A glycine has no side chain to shield its backbone, and one such residue sits between a pair of valines and an asparagine on our target, the 5-methylcytosine-specific restriction endonuclease McrA from Pseudomonadota. The binder covering this spot is a nanobody.

Target sequence: MPKIQRLRTDAFHAQKGRCCYCSLPMWNASPDELKPFGLPARTANPLRCTAEHLVAQQDGGKDVVGNIAAACWLCNTRRHKRKSPPSPETYRAFVQKRLAKGKWHPPEVAKLRRK

Starting nanobody: QVQLQESGGGLVQPGSSLRLSCAASGFTFDEYNMAWVRQAPGKGPEWVSSINHDGSYIWYATSVKGRFSISRDNPSKTLYLQMNSLRPEDSAVYYCARVWGLIFLPTPDYRGQGTQVTVSS

This is the structural model for those sequences.
């Protein structure tokens, strides 16, 4: 198994399956894992678990436990679309603020904020 | 087997300084983020400070920022907490913890037995 896949899976389990930024549940092996939350598999792609480099590889970030977190695809992709990605702390605060206003995930996905 | 051993606690007066150490073994210390967590009697645990695997990113709780300094020495597998300008509300058992996730929202998998810090006049 590639090291990065092992790190992602370990981070996923350590985080109890929740995204480090938006805190929503993620799926790791199959989108069907989110069906018990009421999310159909076809709409679950934004919540796919990805390996999040806390320090980006272009900035010297390594594939080690301390630099890899589990983040959903949407949060990971949006953070790294920025030319100068914000720090994880700043980004999480931004994501949480947007999510609370209903302005982050599509409404179908955002409903998983409930316990 | 993962082992974390804290030391350096004691009884001191307000305004004093203490330096805590945590000796780590049984894992690749330089690949993990580490944290200090404290727990006062009758209270839940409070995250104090965290440091990423190579020391390049550090987080402090608001209550200690500017007074405490976290550091690590990866060759000696040791984590440190320099505590300056100690206050009675800093009194607690201090634990060294190995953590996952974001360093400002750490998820512990192991912690040590703790070292007591008591600040009183």
């Amino acid at each position: 198994m590639p090291k990065i896949q092992r790190l992602r899976t370990d981070a996923f389990h350590a985080q109890k399956g929740r995204c480090c930024y938006c805190s929503l549940p993620m799926w790791n092996a199959s989108p069907d894992e989110l069906k018990p939350f009421g999310l159909p598999a076809r709409t679950a792609n934004p919540l796919r678990c990805t390996a999040e480099h806390l320090v980006a590889q272009q900035d010297g970030g390594k594939d080690v436990v301390g630099n890899i977190a589990a983040a959903c695809w949407l949060c990971n992709t949006r953070r790294h679309k920025r030319k100068s990605p914000p720090s994880p702390e700043t980004y999480r605060a931004f994501v949480q603020k947007r999510l609370a206003k209903g302005k982050w995930h599509p409404p179908e996905v955002a409903k998983l904020r409930r316990k | 087997q993962v082992q974390l051993q804290e030391s350096g606690g004691g009884l001191v007066q307000p305004g004093s300084s203490l330096r805590l150490s945590c000796a780590a073994s049984g894992f690749t210390f330089d690949e993990y983020n580490m944290a200090w967590v404290r727990q006062a009697p009758g209270k839940g645990p409070e995250w104090v400070s965290s440091i990423n695997h190579d020391g390049s990113y550090i987080w402090y709780a608001t209550s200690v920022k500017g007074r405490f300094s976290i550091s690590r020495d990866n060759p000696s597998k040791t984590l440190y907490l320099q505590m300056n300008s100690l206050r009675p509300e800093d009194s607690a058992v201090y634990y060294c913890a190995r953590v996952w996730g974001l360093i400002f929202l750490p998820t512990p998998d192991y912690r040590g037995q703790g070292t007591q810090v008591t600040v009183s006049s």

Numbering runs sequentially along each chain, without an antibody scheme. The glycine is the target's Gly66, and the nanobody's CDR1 and CDR2 loops gather around it, while CDR3 stretches between the target helices carrying Ala14 and Arg92. Every structure and binding effect here is a computed best guess, and none has been measured. Each mutant makes one substitution in the baseline, the best design so far, and is compared with it.

Q: What happens with aspartate in place of the binder's Glu31, in CDR1?

A: Predicted binding is far weaker. Glu31 rests against the target's Val64, and its backbone hydrogen-bonds to that of Gly66. Aspartate keeps the charge but is one carbon shorter, so reach may matter. The mutant cannot be placed reliably on the target, however, which leaves that explanation uncertain.

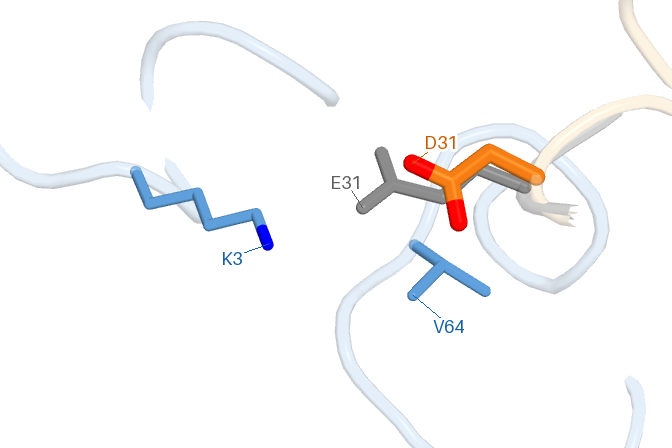
Aspartate in place of Glu31, with the old side chain gray, the new one orange and the target's Lys3 and Val64 blue. Only one of the repeated predictions is pictured each time, with dashes for its possible hydrogen bonds; only those that persist from model to model count as bonds in the text.

Q: How does serine in place of the binder's Trp59, in CDR2, fare?

A: It ranks higher and becomes the baseline. Neither the bulky tryptophan nor the small, polar serine makes lasting contact with the target, so the contacts do not explain the gain.

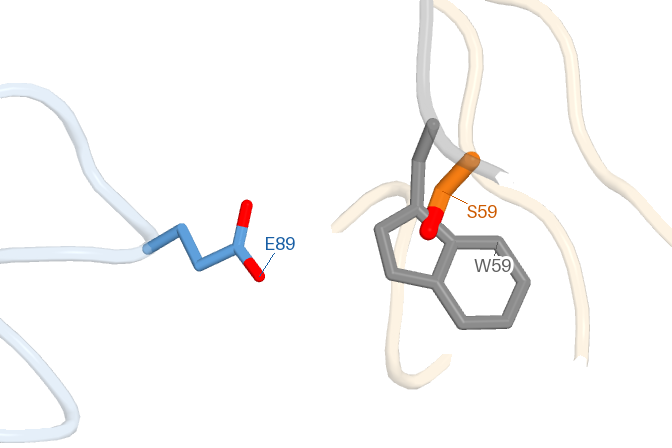
Serine in place of Trp59, shown with the target's Glu89.

Q: What about arginine in place of the binder's Trp100, in CDR3?

A: Predicted affinity rises sharply, and the substitution is carried forward. Arginine keeps tryptophan's contacts with the target's Asp10, Ala11, Ala14 and Val65, and adds a hydrogen bond to the backbone of Leu7. Its long stem probably stands in for the ring, while its positive tip may also suit the acidic Asp10. Elsewhere, binder Tyr57 trades a hydrogen bond to target Glu89 for contact with Val55, and binder Leu102 leaves target Tyr21 and Arg92.

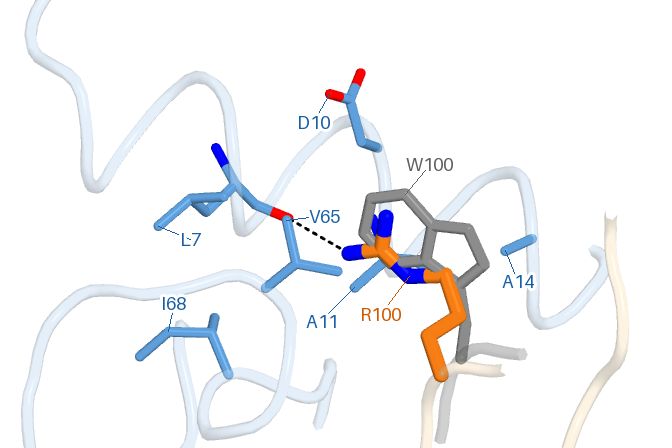
Arginine in place of Trp100, with the target's Leu7, Asp10, Ala11, Ala14 and Val65.

Q: What does isoleucine in place of the binder's new Arg100 do?

A: This mutant ranks far lower. Of arginine's partners on the target, isoleucine reaches only Ala14, and binder Tyr57 also loses target Val55. A short, branched hydrocarbon cannot hydrogen-bond to Leu7 and seems poorly shaped to lie along this helix.

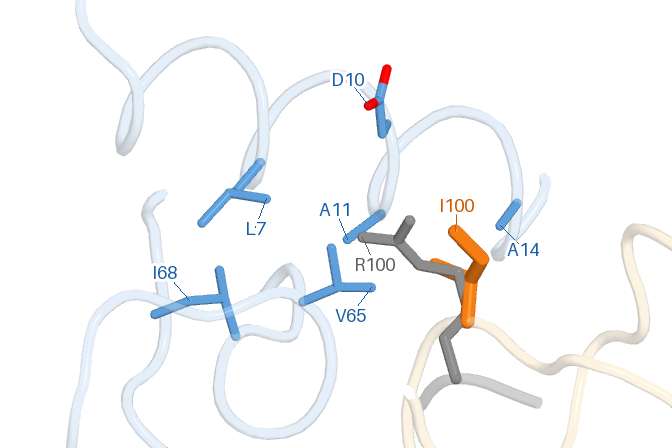
Isoleucine in place of Arg100, with the target's Leu7, Asp10, Ala11, Ala14 and Val65.

Q: Where does tyrosine in place of the binder's His53, in CDR2, rank?

A: It comes out about level, so the baseline keeps histidine. Both rings lie against the target's Val64 and Gly66. Tyrosine also touches Lys62 and Asn67 and hydrogen-bonds to the Lys62 backbone. Added contacts need not bring a gain, perhaps because polar groups must give up water to make them.

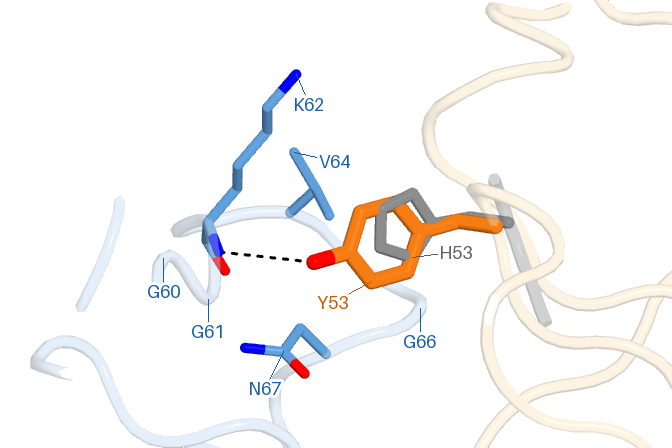
Tyrosine in place of His53, with the target's Lys62, Val64, Gly66 and Asn67.

Q: What follows from histidine in place of the binder's Arg100?

A: Predicted affinity falls. Histidine holds on to the target's Ala14 but gives up Asp10, Ala11, Val65 and the bond to Leu7, while binder Tyr57 parts from target Val55. Histidine can donate a hydrogen bond, but it is apparently too short to deliver this one, and it is usually uncharged.

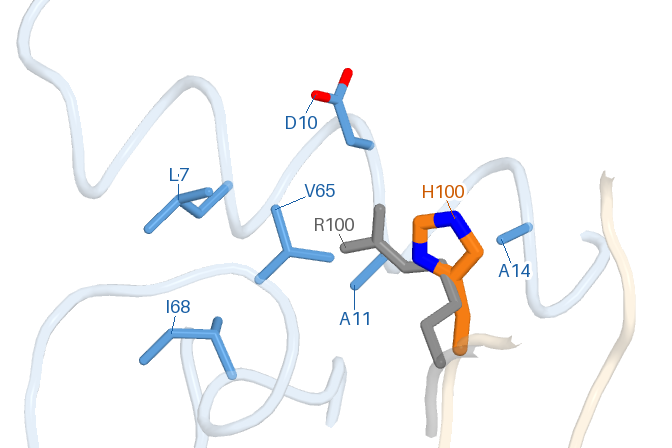
Histidine in place of Arg100, with the target's Leu7, Asp10, Ala11, Ala14 and Val65.

Q: How about glutamine in place of the binder's Gly101, in CDR3?

A: The substitution is predicted to weaken binding. Glycine only grazes the target's Leu54, whereas glutamine hydrogen-bonds to Gln15 and the Ile68 backbone and meets Ala69. The nanobody also shifts. Its Ile103 and Phe104 gain contacts, but its Tyr57, Arg100 and Leu102 lose target Val55, Ala14 and Cys20, respectively. Making room for a side chain here may cost more than the new bonds return.

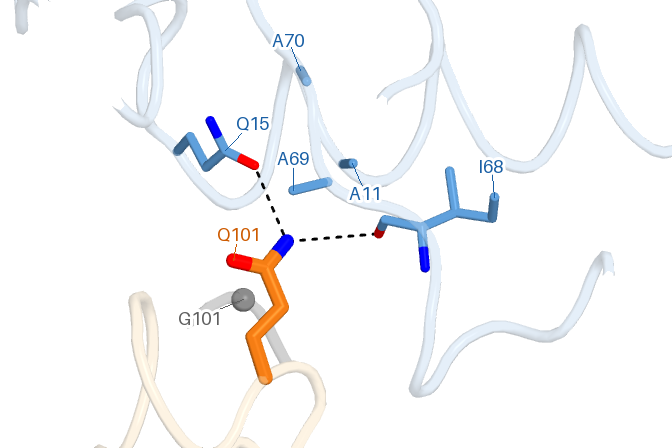
Glutamine in place of Gly101, with the target's Gln15, Ile68 and Ala69.

Q: What is the effect of isoleucine in place of the binder's Thr107, in CDR3?

A: Predicted binding is stronger, and Ile107 joins Ser59 and Arg100 in the baseline. Threonine just brushes the target's Ala14, while isoleucine settles against both Ala14 and Gln15. The two side chains branch alike, but isoleucine is larger and wholly nonpolar, which likely helps it cover this helix surface.

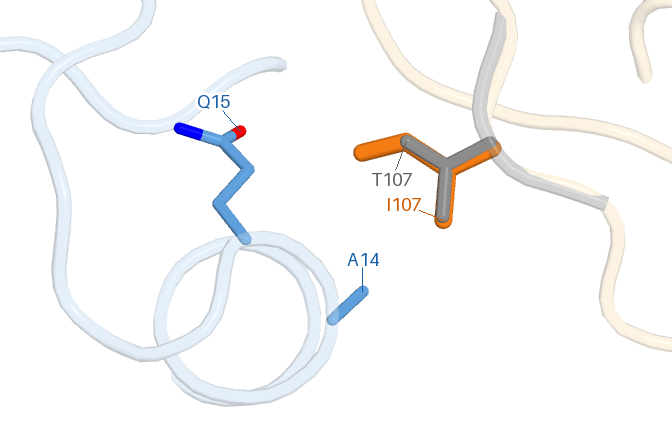
Isoleucine in place of Thr107, with the target's Ala14 and Gln15.

Q: What happens with aspartate in place of the binder's His53?

A: The mutant ranks lower. Where histidine covers the target's Val64 and Gly66, aspartate scarcely reaches Val64. A small, charged group is probably a poor substitute for a flat ring against valine and bare backbone.

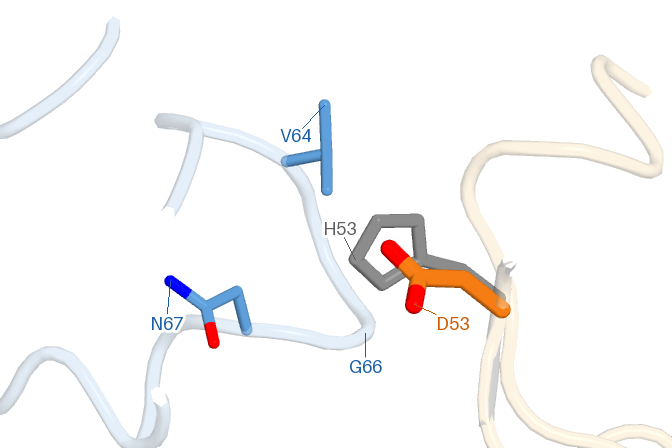
Aspartate in place of His53, with the target's Val64, Gly66 and Asn67.

Q: How does tyrosine in place of the binder's Leu105, in CDR3, compare?

A: Predicted binding is weaker. Either side chain leans on the target's Arg92, and in the mutant binder Leu102 even gains target Leu54. The contacts offer no clear reason why leucine is preferred to the larger ring.

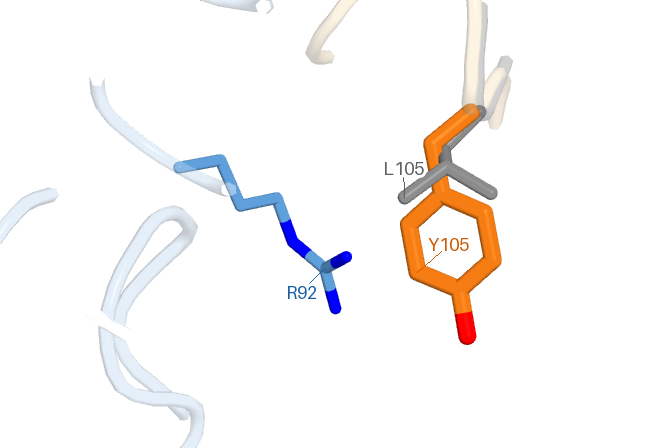
Tyrosine in place of Leu105, with the target's Arg92.

Q: With Ile107 now present, what does tyrosine in place of the binder's His53 do?

A: Predicted affinity is essentially unchanged, and histidine stays. As before, tyrosine keeps the target's Val64 and Gly66, adds Lys62 and Asn67, and bonds to the Lys62 backbone. Binder Arg100 also gains a hydrogen bond to the backbone of target Ile68. The coverage that both rings share seems to matter more than these extras.

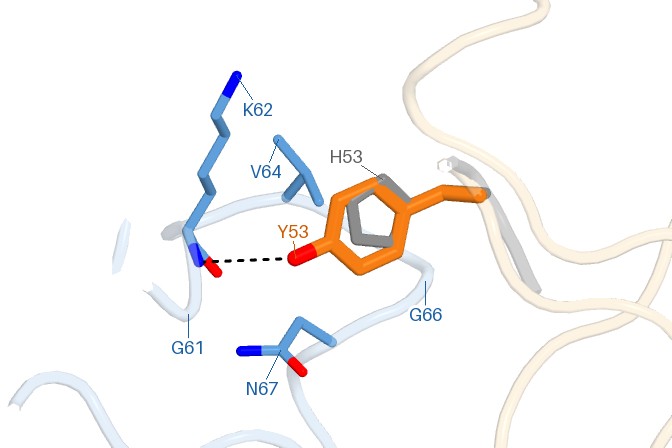
Tyrosine in place of His53 in the Ile107 design, with the target's Lys62, Val64, Gly66 and Asn67.

Q: What about glutamine in place of the binder's Leu102, in CDR3?

A: Predicted affinity falls steeply. Glutamine touches the target's Cys20 just as leucine does, and the differences lie elsewhere. Binder His53 gains target Asn67, but binder Glu31 loses its salt bridge to target Lys3, and binder Arg100 loses target Leu7 and Ala11. A polar amide may sit badly in this largely nonpolar patch and unsettle the wider interface.

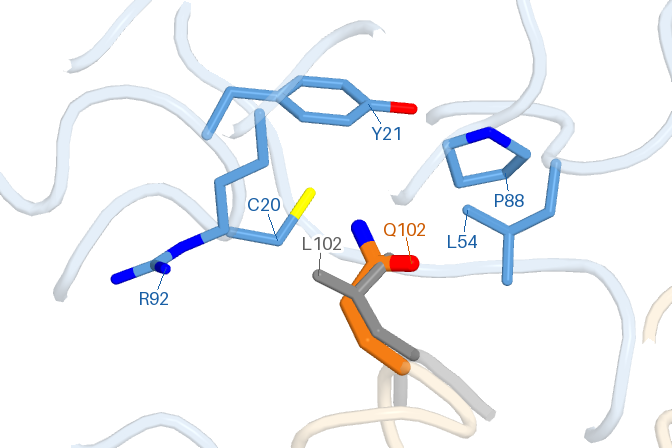
Glutamine in place of Leu102, with the target's Cys20, Tyr21, Leu54, Pro88 and Arg92.

Q: Where does leucine in place of the binder's Asn33, in CDR1, land?

A: It ranks far below the baseline. Asparagine both touches the target's Gly66 and hydrogen-bonds to its backbone. Leucine, similar in size, keeps the contact but cannot form the bond, and binder His53 loses that glycine. Covering a polar backbone group without offering it a partner is a likely penalty.

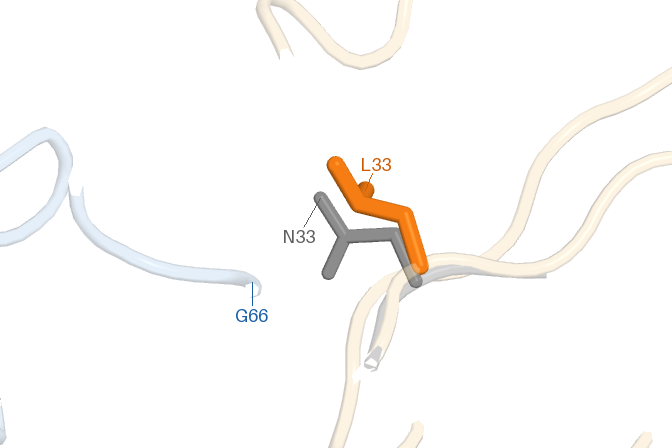
Leucine in place of Asn33, with the target's Gly66.

Q: And leucine in place of the binder's neighbouring Tyr32?

A: This is predicted to weaken binding. Leucine still meets the target's Val65, and binder Leu102 gains target Leu54, but binder Arg100 loses its bond to target Leu7 and its contacts with Ala11 and Ala14. The broad tyrosine ring may therefore help hold the arginine in position.

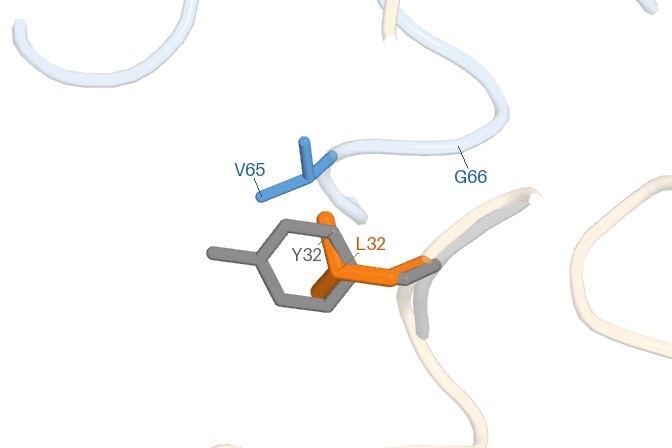
Leucine in place of Tyr32, with the target's Val65 and Gly66.

Q: What comes of arginine in place of the binder's His53?

A: Predicted binding is much weaker. Arginine abandons the target's Val64 and Gly66 for Val55 and a hydrogen bond to Asn67. The binder's Tyr32, Tyr57 and Leu102 pick up contacts, but its Glu31 loses the target's Lys3, Val64 and Gly66. The long, flexible side chain appears to favor an arrangement that sacrifices this CDR1 anchor.

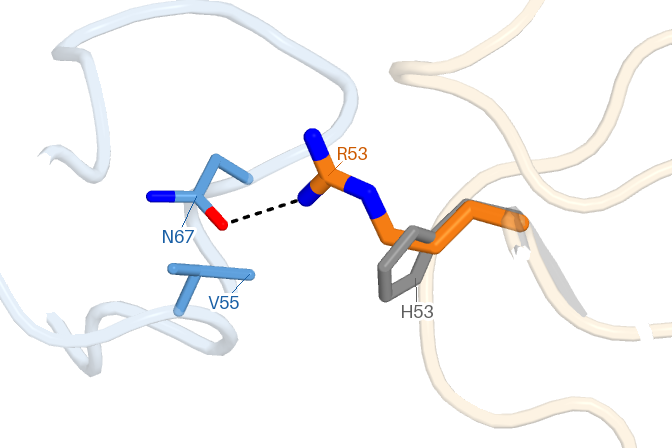
Arginine in place of His53, with the old binder laid onto the new pose and the target's Val55 and Asn67 drawn.

Q: How does alanine in place of the binder's Asn33 fare?

A: It ranks lower. Alanine hardly reaches the target's Gly66 and, like leucine, lacks asparagine's hydrogen bond, which again suggests that the bond matters. The binder's Glu31, His53 and Arg100 also lose target Lys3, Val64 and Ala11, respectively. New contacts from binder His53 to target Asn67, and from binder Tyr57 to target Ser87 and Pro88, evidently do not compensate.

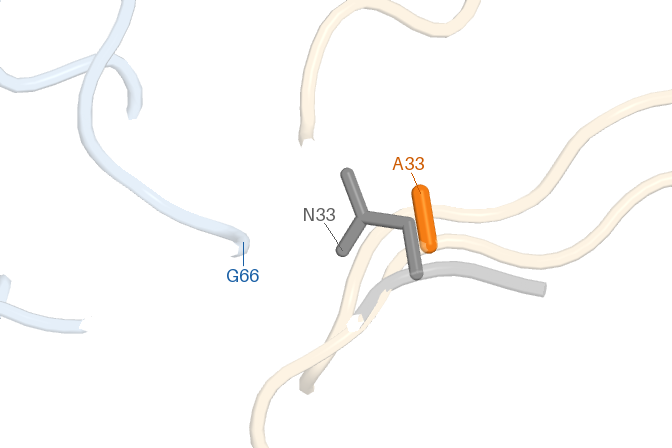
Alanine in place of Asn33, with the target's Gly66.

Q: What does isoleucine in place of the binder's Arg100 do alongside Ile107?

A: Once more, predicted affinity drops a long way. Only the target's Ala14 remains in contact, with Leu7, Asp10, Ala11 and Val65 all lost, although binder Leu102 gains target Leu54. The extra packing from position 107 apparently cannot replace arginine's reach and polar tip.

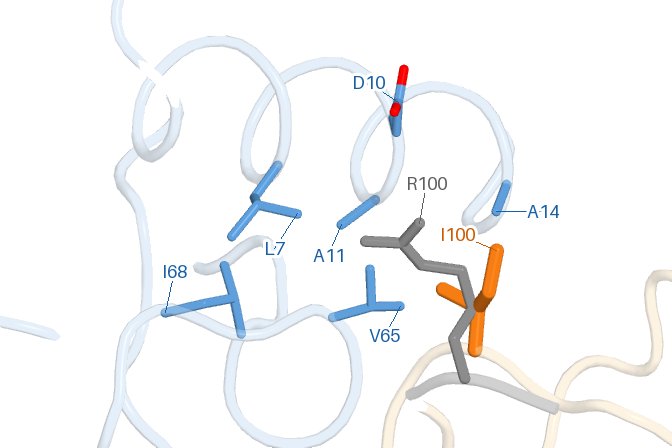
Isoleucine in place of Arg100 in the Ile107 design, with the target's Leu7, Asp10, Ala11, Ala14 and Val65.

Q: What happens with arginine in place of the binder's Phe104, in CDR3?

A: The mutant ranks about the same, and the baseline stands. Phenylalanine lies across the target's Pro88, Glu89 and Arg92, whereas arginine keeps only Glu89 and adds a backbone hydrogen bond to it. Binder Tyr57 exchanges target Val55 for a bond to Glu89, binder Arg100 bonds to the target's Ile68 backbone, and binder Leu102 meets target Pro88. Gains and losses plausibly cancel.

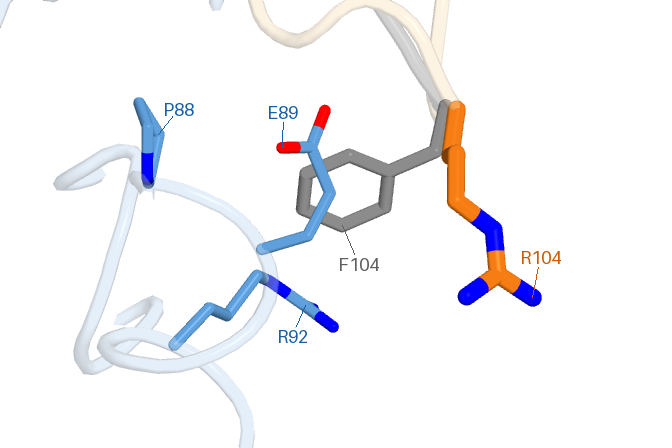
Arginine in place of Phe104, with the target's Pro88, Glu89 and Arg92.

The best design overall has serine in place of Trp59, arginine in place of Trp100 and isoleucine in place of Thr107. It ranks far higher than the start, and its interface is predicted with confidence.

Final nanobody: QVQLQESGGGLVQPGSSLRLSCAASGFTFDEYNMAWVRQAPGKGPEWVSSINHDGSYISYATSVKGRFSISRDNPSKTLYLQMNSLRPEDSAVYYCARVRGLIFLPIPDYRGQGTQVTVSS

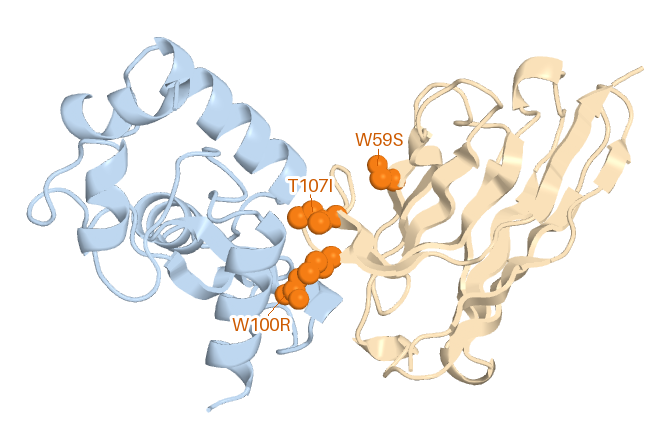
The final complex, with the target pale blue, the binder pale orange and its Ser59, Arg100 and Ile107 side chains as orange spheres.

Along the target's helix from Leu7 to Gln15, the predictions favor arginine at binder position 100, long enough to follow the surface and bond to the backbone, and a nonpolar isoleucine at 107. Around the target's Val64, Val65 and Gly66, they favor the binder's glutamate at 31, which also reaches target Lys3, an aromatic tyrosine at 32, a hydrogen-bonding asparagine at 33 and a histidine or tyrosine ring at 53. Elsewhere in the binder, they prefer glycine at 101, leucines at 102 and 105, and, for unclear reasons, serine over tryptophan at 59. Position 104 accepts phenylalanine or arginine.

The predictions argue against shortening binder residues 31 or 100, removing the amide at 33 or the rings at 32 and 53, adding bulk at 101 or 105, and making 102 polar. They also give little reason to chase new hydrogen bonds at the expense of the contacts made by the binder's Glu31 and Arg100.